# Shaping a nanobody against a bacterial VOC domain-containing protein

The target is a bacterial VOC domain-containing protein: MAGVTGIGGVFFKSEDPIALRNWYKEKLGIDSDEYGKVFLWNSVKQPGIGRTIWAPFKEETTYFEPSQKQFMINFRVDDLVELAEELQLKGVEILAPILEESYGKFAHILDLEGNKIELWEPIGENILDLANEETS

The starting nanobody, numbered sequentially rather than by an antibody scheme: QLQLVESGGGLVQAGGSMRLSCAASGTGTVEVWGWHRQAPGKQRELVARIYDGRTAYDDSVKGRFTISRDNTKNTVYLQMNSLKVEDTAVYYCAALTPNGPHPTALLSYWGQGTQVTVSS

Backbone model:
């Protein structure tokens, strides 16, 4: 069964993303670029590197449309094509055709309250995987 | 976009040492560095990686190889000690950078490789 495997990212509107990113760098040590911060992680149950995204967007972005909310949640999924088919059978509209990129597949839906949700099947995380045998 | 250039390879006697370097130029922050190697007739294999101060090594090189980075030079190193003939390979550096057209992007870049030959 296809499904959500975790939080892929938090995207949110910012009045001044450069100033905000500098504040987070100085106060919390979050060193980001114009596309945000990629947090890399590794778990004992899932060898290899995964990622979760913190990303401020310009206030004028249209990427969250048709939602009027100040944020968009990205969920990681394991099989986006299968999940999208299941969602359509459950009466959930897929807002645009699935987008395929070298870093993932993407689909968008609206939830019950009109929040836009990005569904993301990650690609490209495993190129530098080792079994977790040691760190130094 | 990012470009990777390896250096430091060459010929060395078994038991010897060698340090490889890989410098990144261009735009983007390297989040994860790795060193791979490919011996003749074999598949490319990861031998070491480093991200956020954490390192990991293939069993065949543990205790002999050390990966390190210098963020001020945007450079990764591989210190190879107690070299064996089996370490003979082309060594490639690889980098993962999040600087892409989408916040989820994690783009991979590879160097052209540097030959390491260990003679008996």
């Amino acid at each position: 069964m296809a499904g959500v495997t975790g939080i892929g990212g938090v995207f949110f509107k910012s009045e001044d993303p450069i100033a905000l990113r500098n504040w987070y760098k100085e106060k919390l040590g979050i060193d980001s670029d114009e596309y945000g911060k990629v947090f890399l992680w590794n778990s004992v149950k899932q060898p290899g590197i995964g990622r979760t995204i913190w990303a401020p967007f310009k206030e004028e972005t249209t990427y969250f449309e048709p939602s009027q909310k100040q944020f968009m949640i990205n969920f990681r999924v394991d099989d986006l094509v299968e999940l999208a088919e299941e969602l359509q059978l459950k009466g959930v509209e897929i807002l645009a055709p699935i987008l395929e990129e070298s870093y993932g597949k993407f689909a968008h839906i609206l939830d019950l309250e009109g929040n836009k949700i990005e569904l993301w099947e990650p690609i490209g995380e495993n190129i530098l995987d080792l079994a977790n045998e040691e760190t130094s | 976009q990012l470009q990777l250039v390896e250096s430091g390879g060459g010929l060395v006697q078994a038991g010897g040492s060698m340090r490889l370097s890989c410098a990144a130029s261009g735009t983007g922050t390297v989040e994860v560095w790795g060193w791979h190697r490919q011996a003749p007739g074999k598949q490319r294999e990861l031998v070491a990686r480093i991200y956020d101060g954490r390192t990991a090594y293939d069993d065949s090189v543990k205790g002999r190889f050390t990966i390190s980075r210098d963020n001020t030079k945007n450079t990764v190193y591989l210190q190879m000690n107690s070299l064996k003939v089996e370490d003979t390979a082309v060594y490639y550096c690889a980098a993962l950078t999040p600087n892409g057209p989408h916040p989820t992007a994690l783009l991979s870049y590879w160097g052209q490789g540097t030959q390491v030959t260990v003679s008996s």

All structures and binding effects here are computed, and none has been tested experimentally.

## CDR3 and its neighboring loops

Does swapping the nanobody's His102→Arg, Pro103→Leu and Thr104→Val improve binding? No, a large regression is predicted. In the starting design, our first baseline, His102 hydrogen-bonds to target Tyr63 and Glu118, while its two neighbors nestle among target Phe11, Phe57, Phe106 and Trp120. The variant cannot be placed reliably, so contacts offer no explanation.

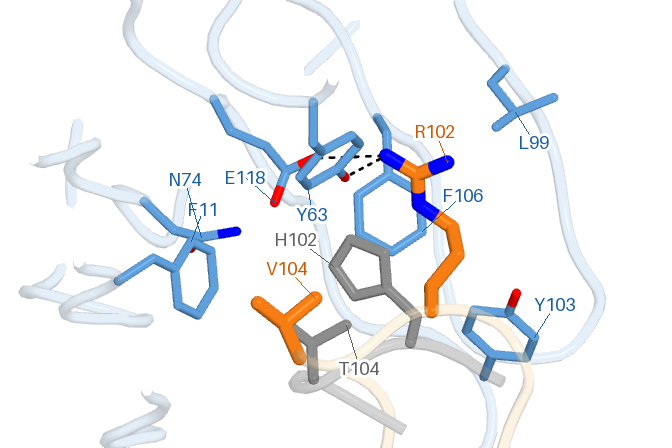
His102→Arg and Thr104→Val near target Tyr63, Phe106 and Glu118, with old side chains gray, new ones orange and target residues blue. Only one of the repeated predictions is pictured each time, with dashes for its possible hydrogen bonds; the text follows the consensus of the predictions, so the two can differ.

Would Tyr51→Phe, Tyr57→Trp and Thr104→Val hurt how the nanobody sticks? Yes, they are predicted to hurt. Phe51 adds target Asn42 and Ile49 as partners, Trp57 reaches target Glu134, and Val104 keeps threonine's contacts. Elsewhere, binder Glu31 loses its salt bridge to target Lys37, which may contribute.

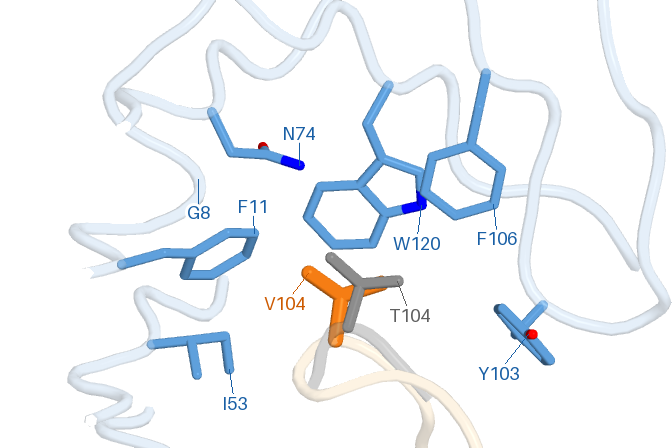
Thr104→Val among target Ile53, Phe106 and Trp120.

Do Tyr57→Phe, Leu96→Ala, Pro98→Ser and Leu107→Tyr reduce affinity? Yes, predicted affinity falls sharply. No dependable pose emerges, but alanine plausibly gives up Leu96's hydrophobic contact with target Ile127 and Leu128, and removing proline may loosen CDR3.

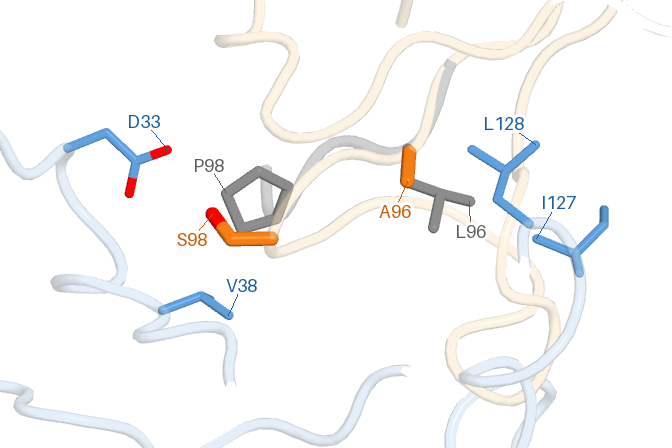
Pro98→Ser and Leu96→Ala laid onto the baseline pose, near target Val38, Ile127 and Leu128.

Is the Thr29→Arg, His102→Arg and Thr104→Val variant an upgrade or a downgrade? A predicted upgrade, and the new baseline. Thr29 had no steady partner, whereas Arg29 forms a salt bridge with target Asp33. Arg102 trades histidine's hydrogen bonds for a salt bridge with target Glu118, and the pose shifts.

Val104 keeps its backbone hydrogen bond to target Arg51 and offers a fully nonpolar side chain to target Ile53, Phe106 and Trp120. Both CDR3 swaps also appeared in the first step, so the accompanying changes evidently matter.

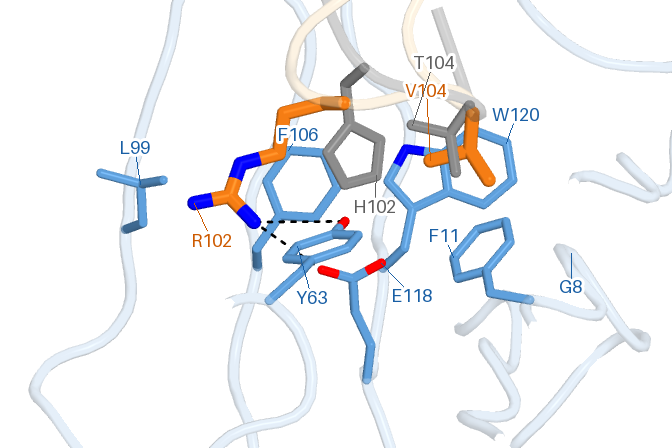
Thr104→Val and His102→Arg near target Phe106, Glu118 and Trp120.

Would one expect Leu96→Val with Leu106→Ser to bind less well than this baseline? Yes, much weaker binding is expected. Val96 sits closer to target Ile127 and Leu128, and Ser106 still meets target Arg51, though with less surface than leucine offers. The pose moves and binder Arg29 loses its salt bridge, a possible cause.

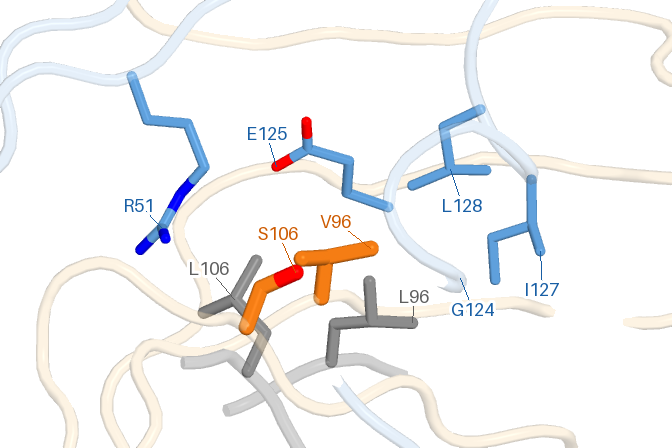
Leu106→Ser and Leu96→Val near target Arg51, Ile127 and Leu128.

Do Thr55→Ala, Thr97→Pro, Asn99→His and Val104→Thr make a stronger binder? No, it is modeled as far weaker, with no trustworthy pose. Thr55 bonded to target Glu133 through its backbone, as alanine also could. Thr97 had no steady contact, but proline there might distort the loop.

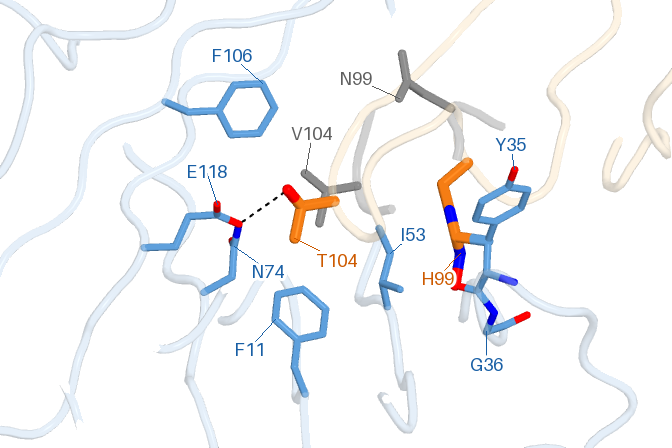
Val104→Thr and Asn99→His near target Tyr35, Ile53 and Phe106.

## Around target Tyr35, Leu40 and Arg51

Are Arg29→Gly, Asp52→Glu, Ala56→Ile and Gly100→Arg an improvement? No, the prediction is a steep regression, and the variant's placement is uncertain. Glycine cannot keep the salt bridge to target Asp33. Larger side chains may also crowd the spots where Asp52 met target Leu40 and Ala56 met target Leu130.

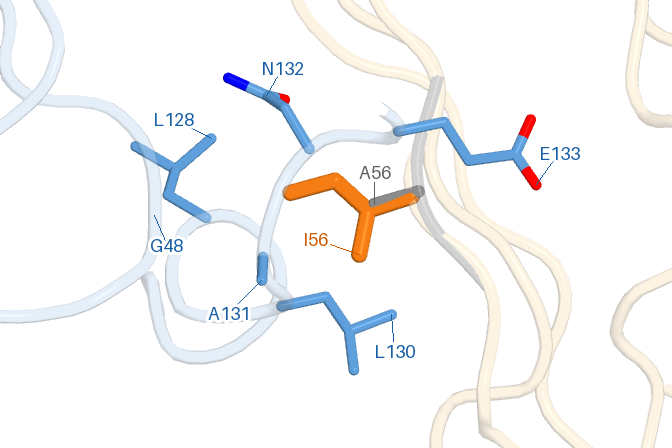
Ala56→Ile laid onto the baseline pose, near target Leu128, Leu130 and Glu133.

Would Tyr51→Ile, Asn99→His, Gly100→Pro and Pro103→Leu hurt binding? No, they are predicted to help, and all four join the baseline. Ile51 retains tyrosine's partners, including target Leu40 and Leu128. His99 and Pro100 turn glancing contacts into closer ones with target Tyr103 and Tyr35, respectively. Leu103 keeps target Phe57 and exchanges target Phe11 for Tyr35.

A closer fit to these rings may outweigh the loss of binder Arg102's salt bridge. Leucine at 103, part of the first step's setback, is acceptable in this setting.

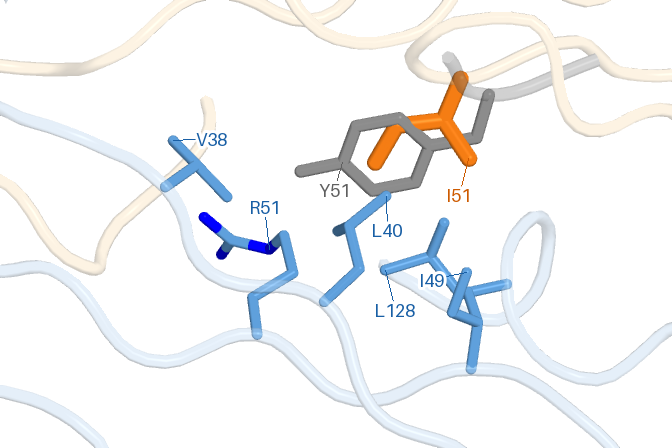
Tyr51→Ile among target Leu40, Ile49, Arg51 and Leu128.

Do Glu31→Asn, Asp52→Val and Arg102→Val lower affinity? Yes, computed affinity drops greatly. Neutral Asn31 loses the salt bridge that Glu31 now makes with target Arg51. Short Val102 keeps target Phe106 but no longer reaches Tyr63 or Leu99. Val52's closer contact with target Leu40 apparently cannot compensate.

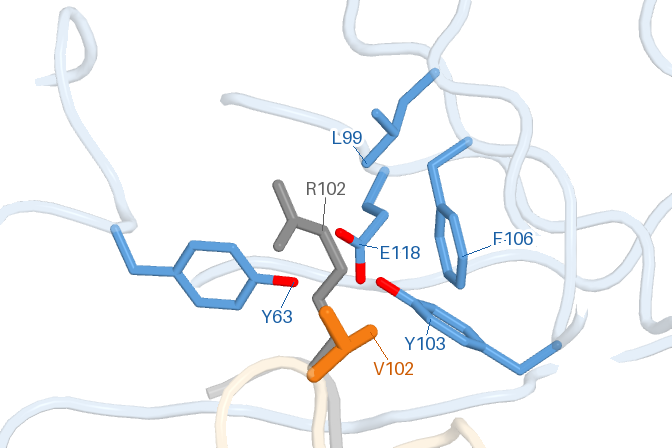
Arg102→Val near target Tyr63, Leu99 and Phe106.

## The Trp120 pocket and the target's C-terminal stretch

Are Arg54→Thr, Pro98→Leu and Val104→His an upgrade or a downgrade? A major predicted downgrade, without a credible pose. In the baseline, Arg54 lies against target Leu40 and Ile49, and Pro98 against target Tyr35. Val104 fills the largely nonpolar pocket by target Trp120, where histidine may be too bulky and polar.

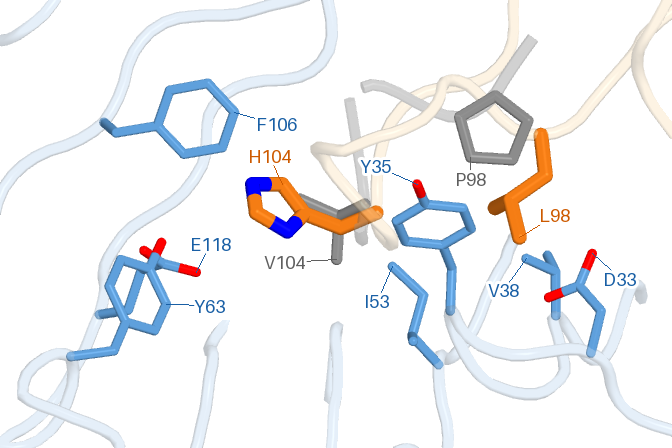
Val104→His and Pro98→Leu near target Tyr35, Ile53 and Phe106.

Should we expect weaker binding from Arg49→Trp with Val104→Ile? No, comparable binding is expected, and the baseline stays. Trp49 gives up hydrogen bonds to target Leu130 and Asn132, but bonds to the backbone of target Ile127 and covers more hydrophobic surface. Ile104 occupies valine's pocket and keeps the backbone bond, suggesting room for a slightly larger aliphatic group.

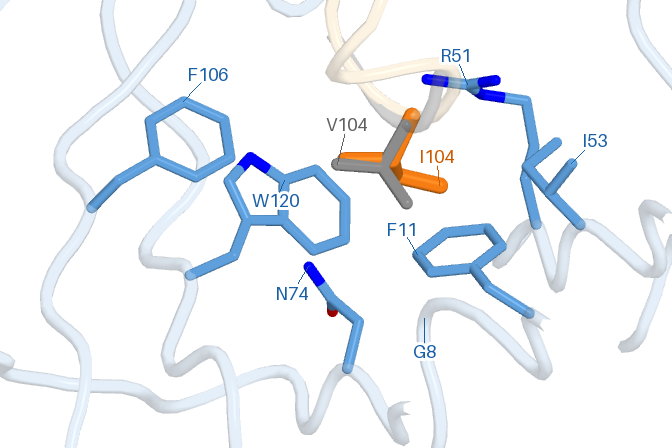
Val104→Ile among target Gly8, Ile53, Phe106 and Trp120.

Is the Val32→His and Tyr57→Ile variant a stronger binder? No, it is predicted to be weaker. Val32 rested against target Ile127 and Leu128, whereas histidine only grazes the target, and Ile57 loses tyrosine's contact with target Glu133. The shifted pose also breaks binder Arg29's salt bridge and brings binder Glu31 near target Asp33, where like charges probably repel.

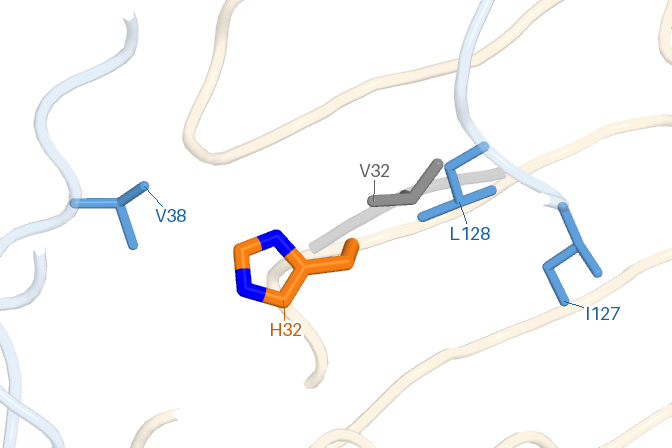
Val32→His near target Val38, Ile127 and Leu128.

Do Arg29→Gln, Tyr57→Gly, Pro100→Met and Val104→Gln improve binding? No, they model as a severe regression with no settled pose. Possible costs include removing the charge that paired with target Asp33, deleting the ring beside target Glu133, and putting a polar amide into valine's pocket.

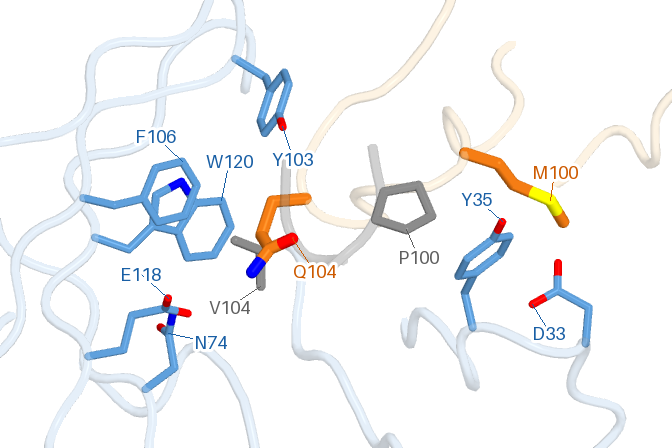
Val104→Gln and Pro100→Met near target Tyr35, Phe106 and Trp120.

## Along CDR3

Would Ala94→Val with Pro101→Glu hurt the nanobody's hold? No, the pair is predicted to help, and both carry forward. Val94 brushes target Ile127 where alanine had no steady contact, and Glu101, like proline, only skims target Tyr63. These contacts explain little. The benefit may be indirect: binder Arg102 regains target Tyr103 and its salt bridge to target Glu118, although binder Pro100 loses its contact with target Tyr35.

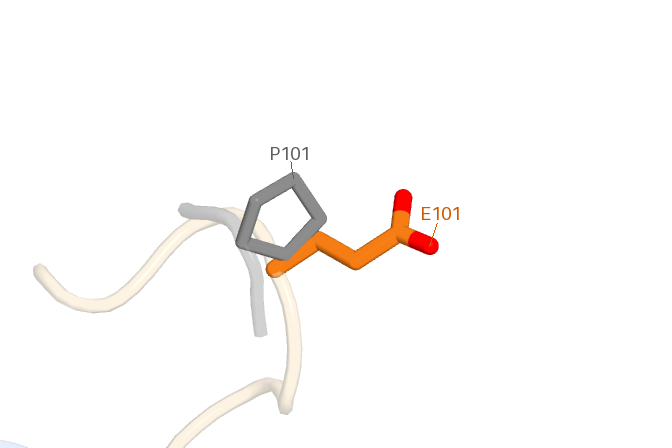
Pro101→Glu, with no target residue close enough to be drawn.

Do Leu106→Asp and Ser108→Tyr reduce affinity? Yes, predicted affinity falls a long way. Asp106 gains a salt bridge to target Arg51, and Tyr108 hydrogen-bonds to the backbone of target Glu125. However, leucine's nonpolar contact with those residues goes, as do the binder's Thr55 backbone bond and Tyr57 contact with target Glu133. The new polar bonds may not repay those losses.

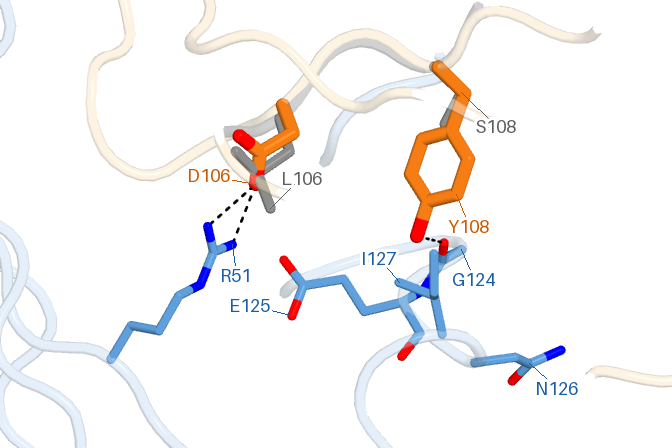
Leu106→Asp and Ser108→Tyr near target Arg51, Gly124 and Glu125.

Is the step to Thr55→Arg, Leu96→Thr and Arg102→Tyr an upgrade or a downgrade? A predicted downgrade. Arg55 loses threonine's hydrogen bonds to target Glu133. Tyr102 still lies against target Leu99 and Phe106 but cannot form the salt bridge to target Glu118. Thr96's closer approach to target Ile127 seems insufficient to offset this.

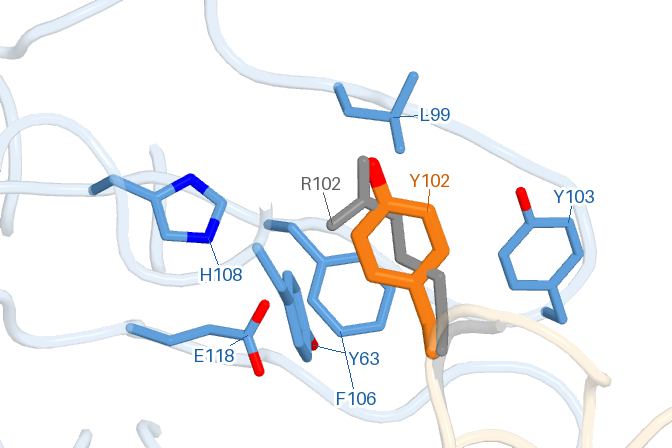
Arg102→Tyr near target Tyr63, Leu99, Phe106 and Glu118.

## CDR2 and CDR1 beside target Ile127

Would one expect Arg29→Ile, Arg49→Leu, Arg54→Lys and Thr55→Ser to weaken binding? Yes, far weaker binding is expected. Ile29 stays beside target Asp33, and Leu49 beside target Ile127 and Leu130, but neither can make arginine's polar bonds. Even the conservative swaps lose their partners: target Leu40 and Ile49 for binder Lys54, and target Glu133 for binder Ser55.

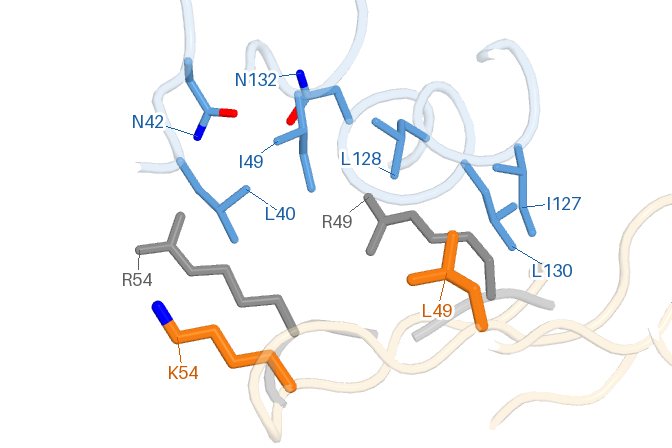
Arg49→Leu and Arg54→Lys near target Leu40, Ile49, Ile127 and Leu130.

Does Val32→Trp with His99→Met give a stronger binder? No, a weaker one is predicted. Trp32 reaches target Ile49 and Arg51 but leaves target Ile127, as do the side-chain contacts of binder Leu46 and Arg49, perhaps because the big ring disturbs their fit. Met99 still touches target Tyr103 but lacks histidine's hydrogen bond.

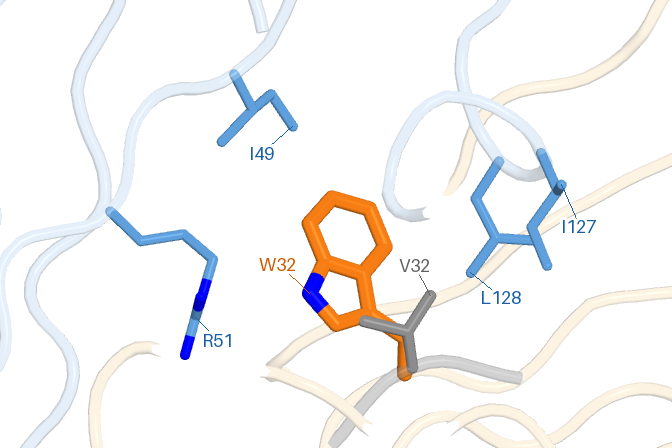
Val32→Trp near target Ile49, Arg51, Ile127 and Leu128.

## What this target wants from a binder

The best design carries Thr29→Arg, Tyr51→Ile, Ala94→Val, Asn99→His, Gly100→Pro, Pro101→Glu, His102→Arg, Pro103→Leu and Thr104→Val. It has a confidently modeled interface and is predicted to bind far better than the start.

Its sequence: QLQLVESGGGLVQAGGSMRLSCAASGTGRVEVWGWHRQAPGKQRELVARIIDGRTAYDDSVKGRFTISRDNTKNTVYLQMNSLKVEDTAVYYCVALTPHPERLVALLSYWGQGTQVTVSS

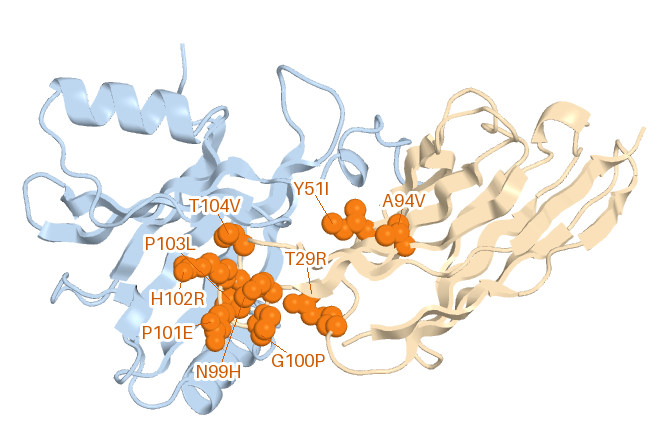
The final complex, with the target pale blue, the binder pale orange and side chains that differ from the start as orange spheres.

Every step combines swaps, so preferences at single positions are inferences. In CDR3, the predictions favor a compact aliphatic residue at 104, valine or perhaps isoleucine, for the pocket lined by target Ile53, Phe106 and Trp120. Around it, they favor leucine at 103 against target Tyr35 and Phe57, leucine at 106 along target Arg51, and histidine at 99 bonding to target Tyr103.

They also favor complementary charges: binder Arg29, Glu31 and Arg102 opposite target Asp33, Arg51 and Glu118, respectively. The target's C-terminal stretch appears to suit a small hydrophobic residue at binder position 32, hydrogen bonds from Arg49 and Thr55, and tyrosine at 57.

The predictions argue against combinations that put large polar groups at 104, bulky rings at 32 or small polar residues at 106, or that strip away the paired charges. A new contact seems worth having only when the rest of the interface keeps its fit.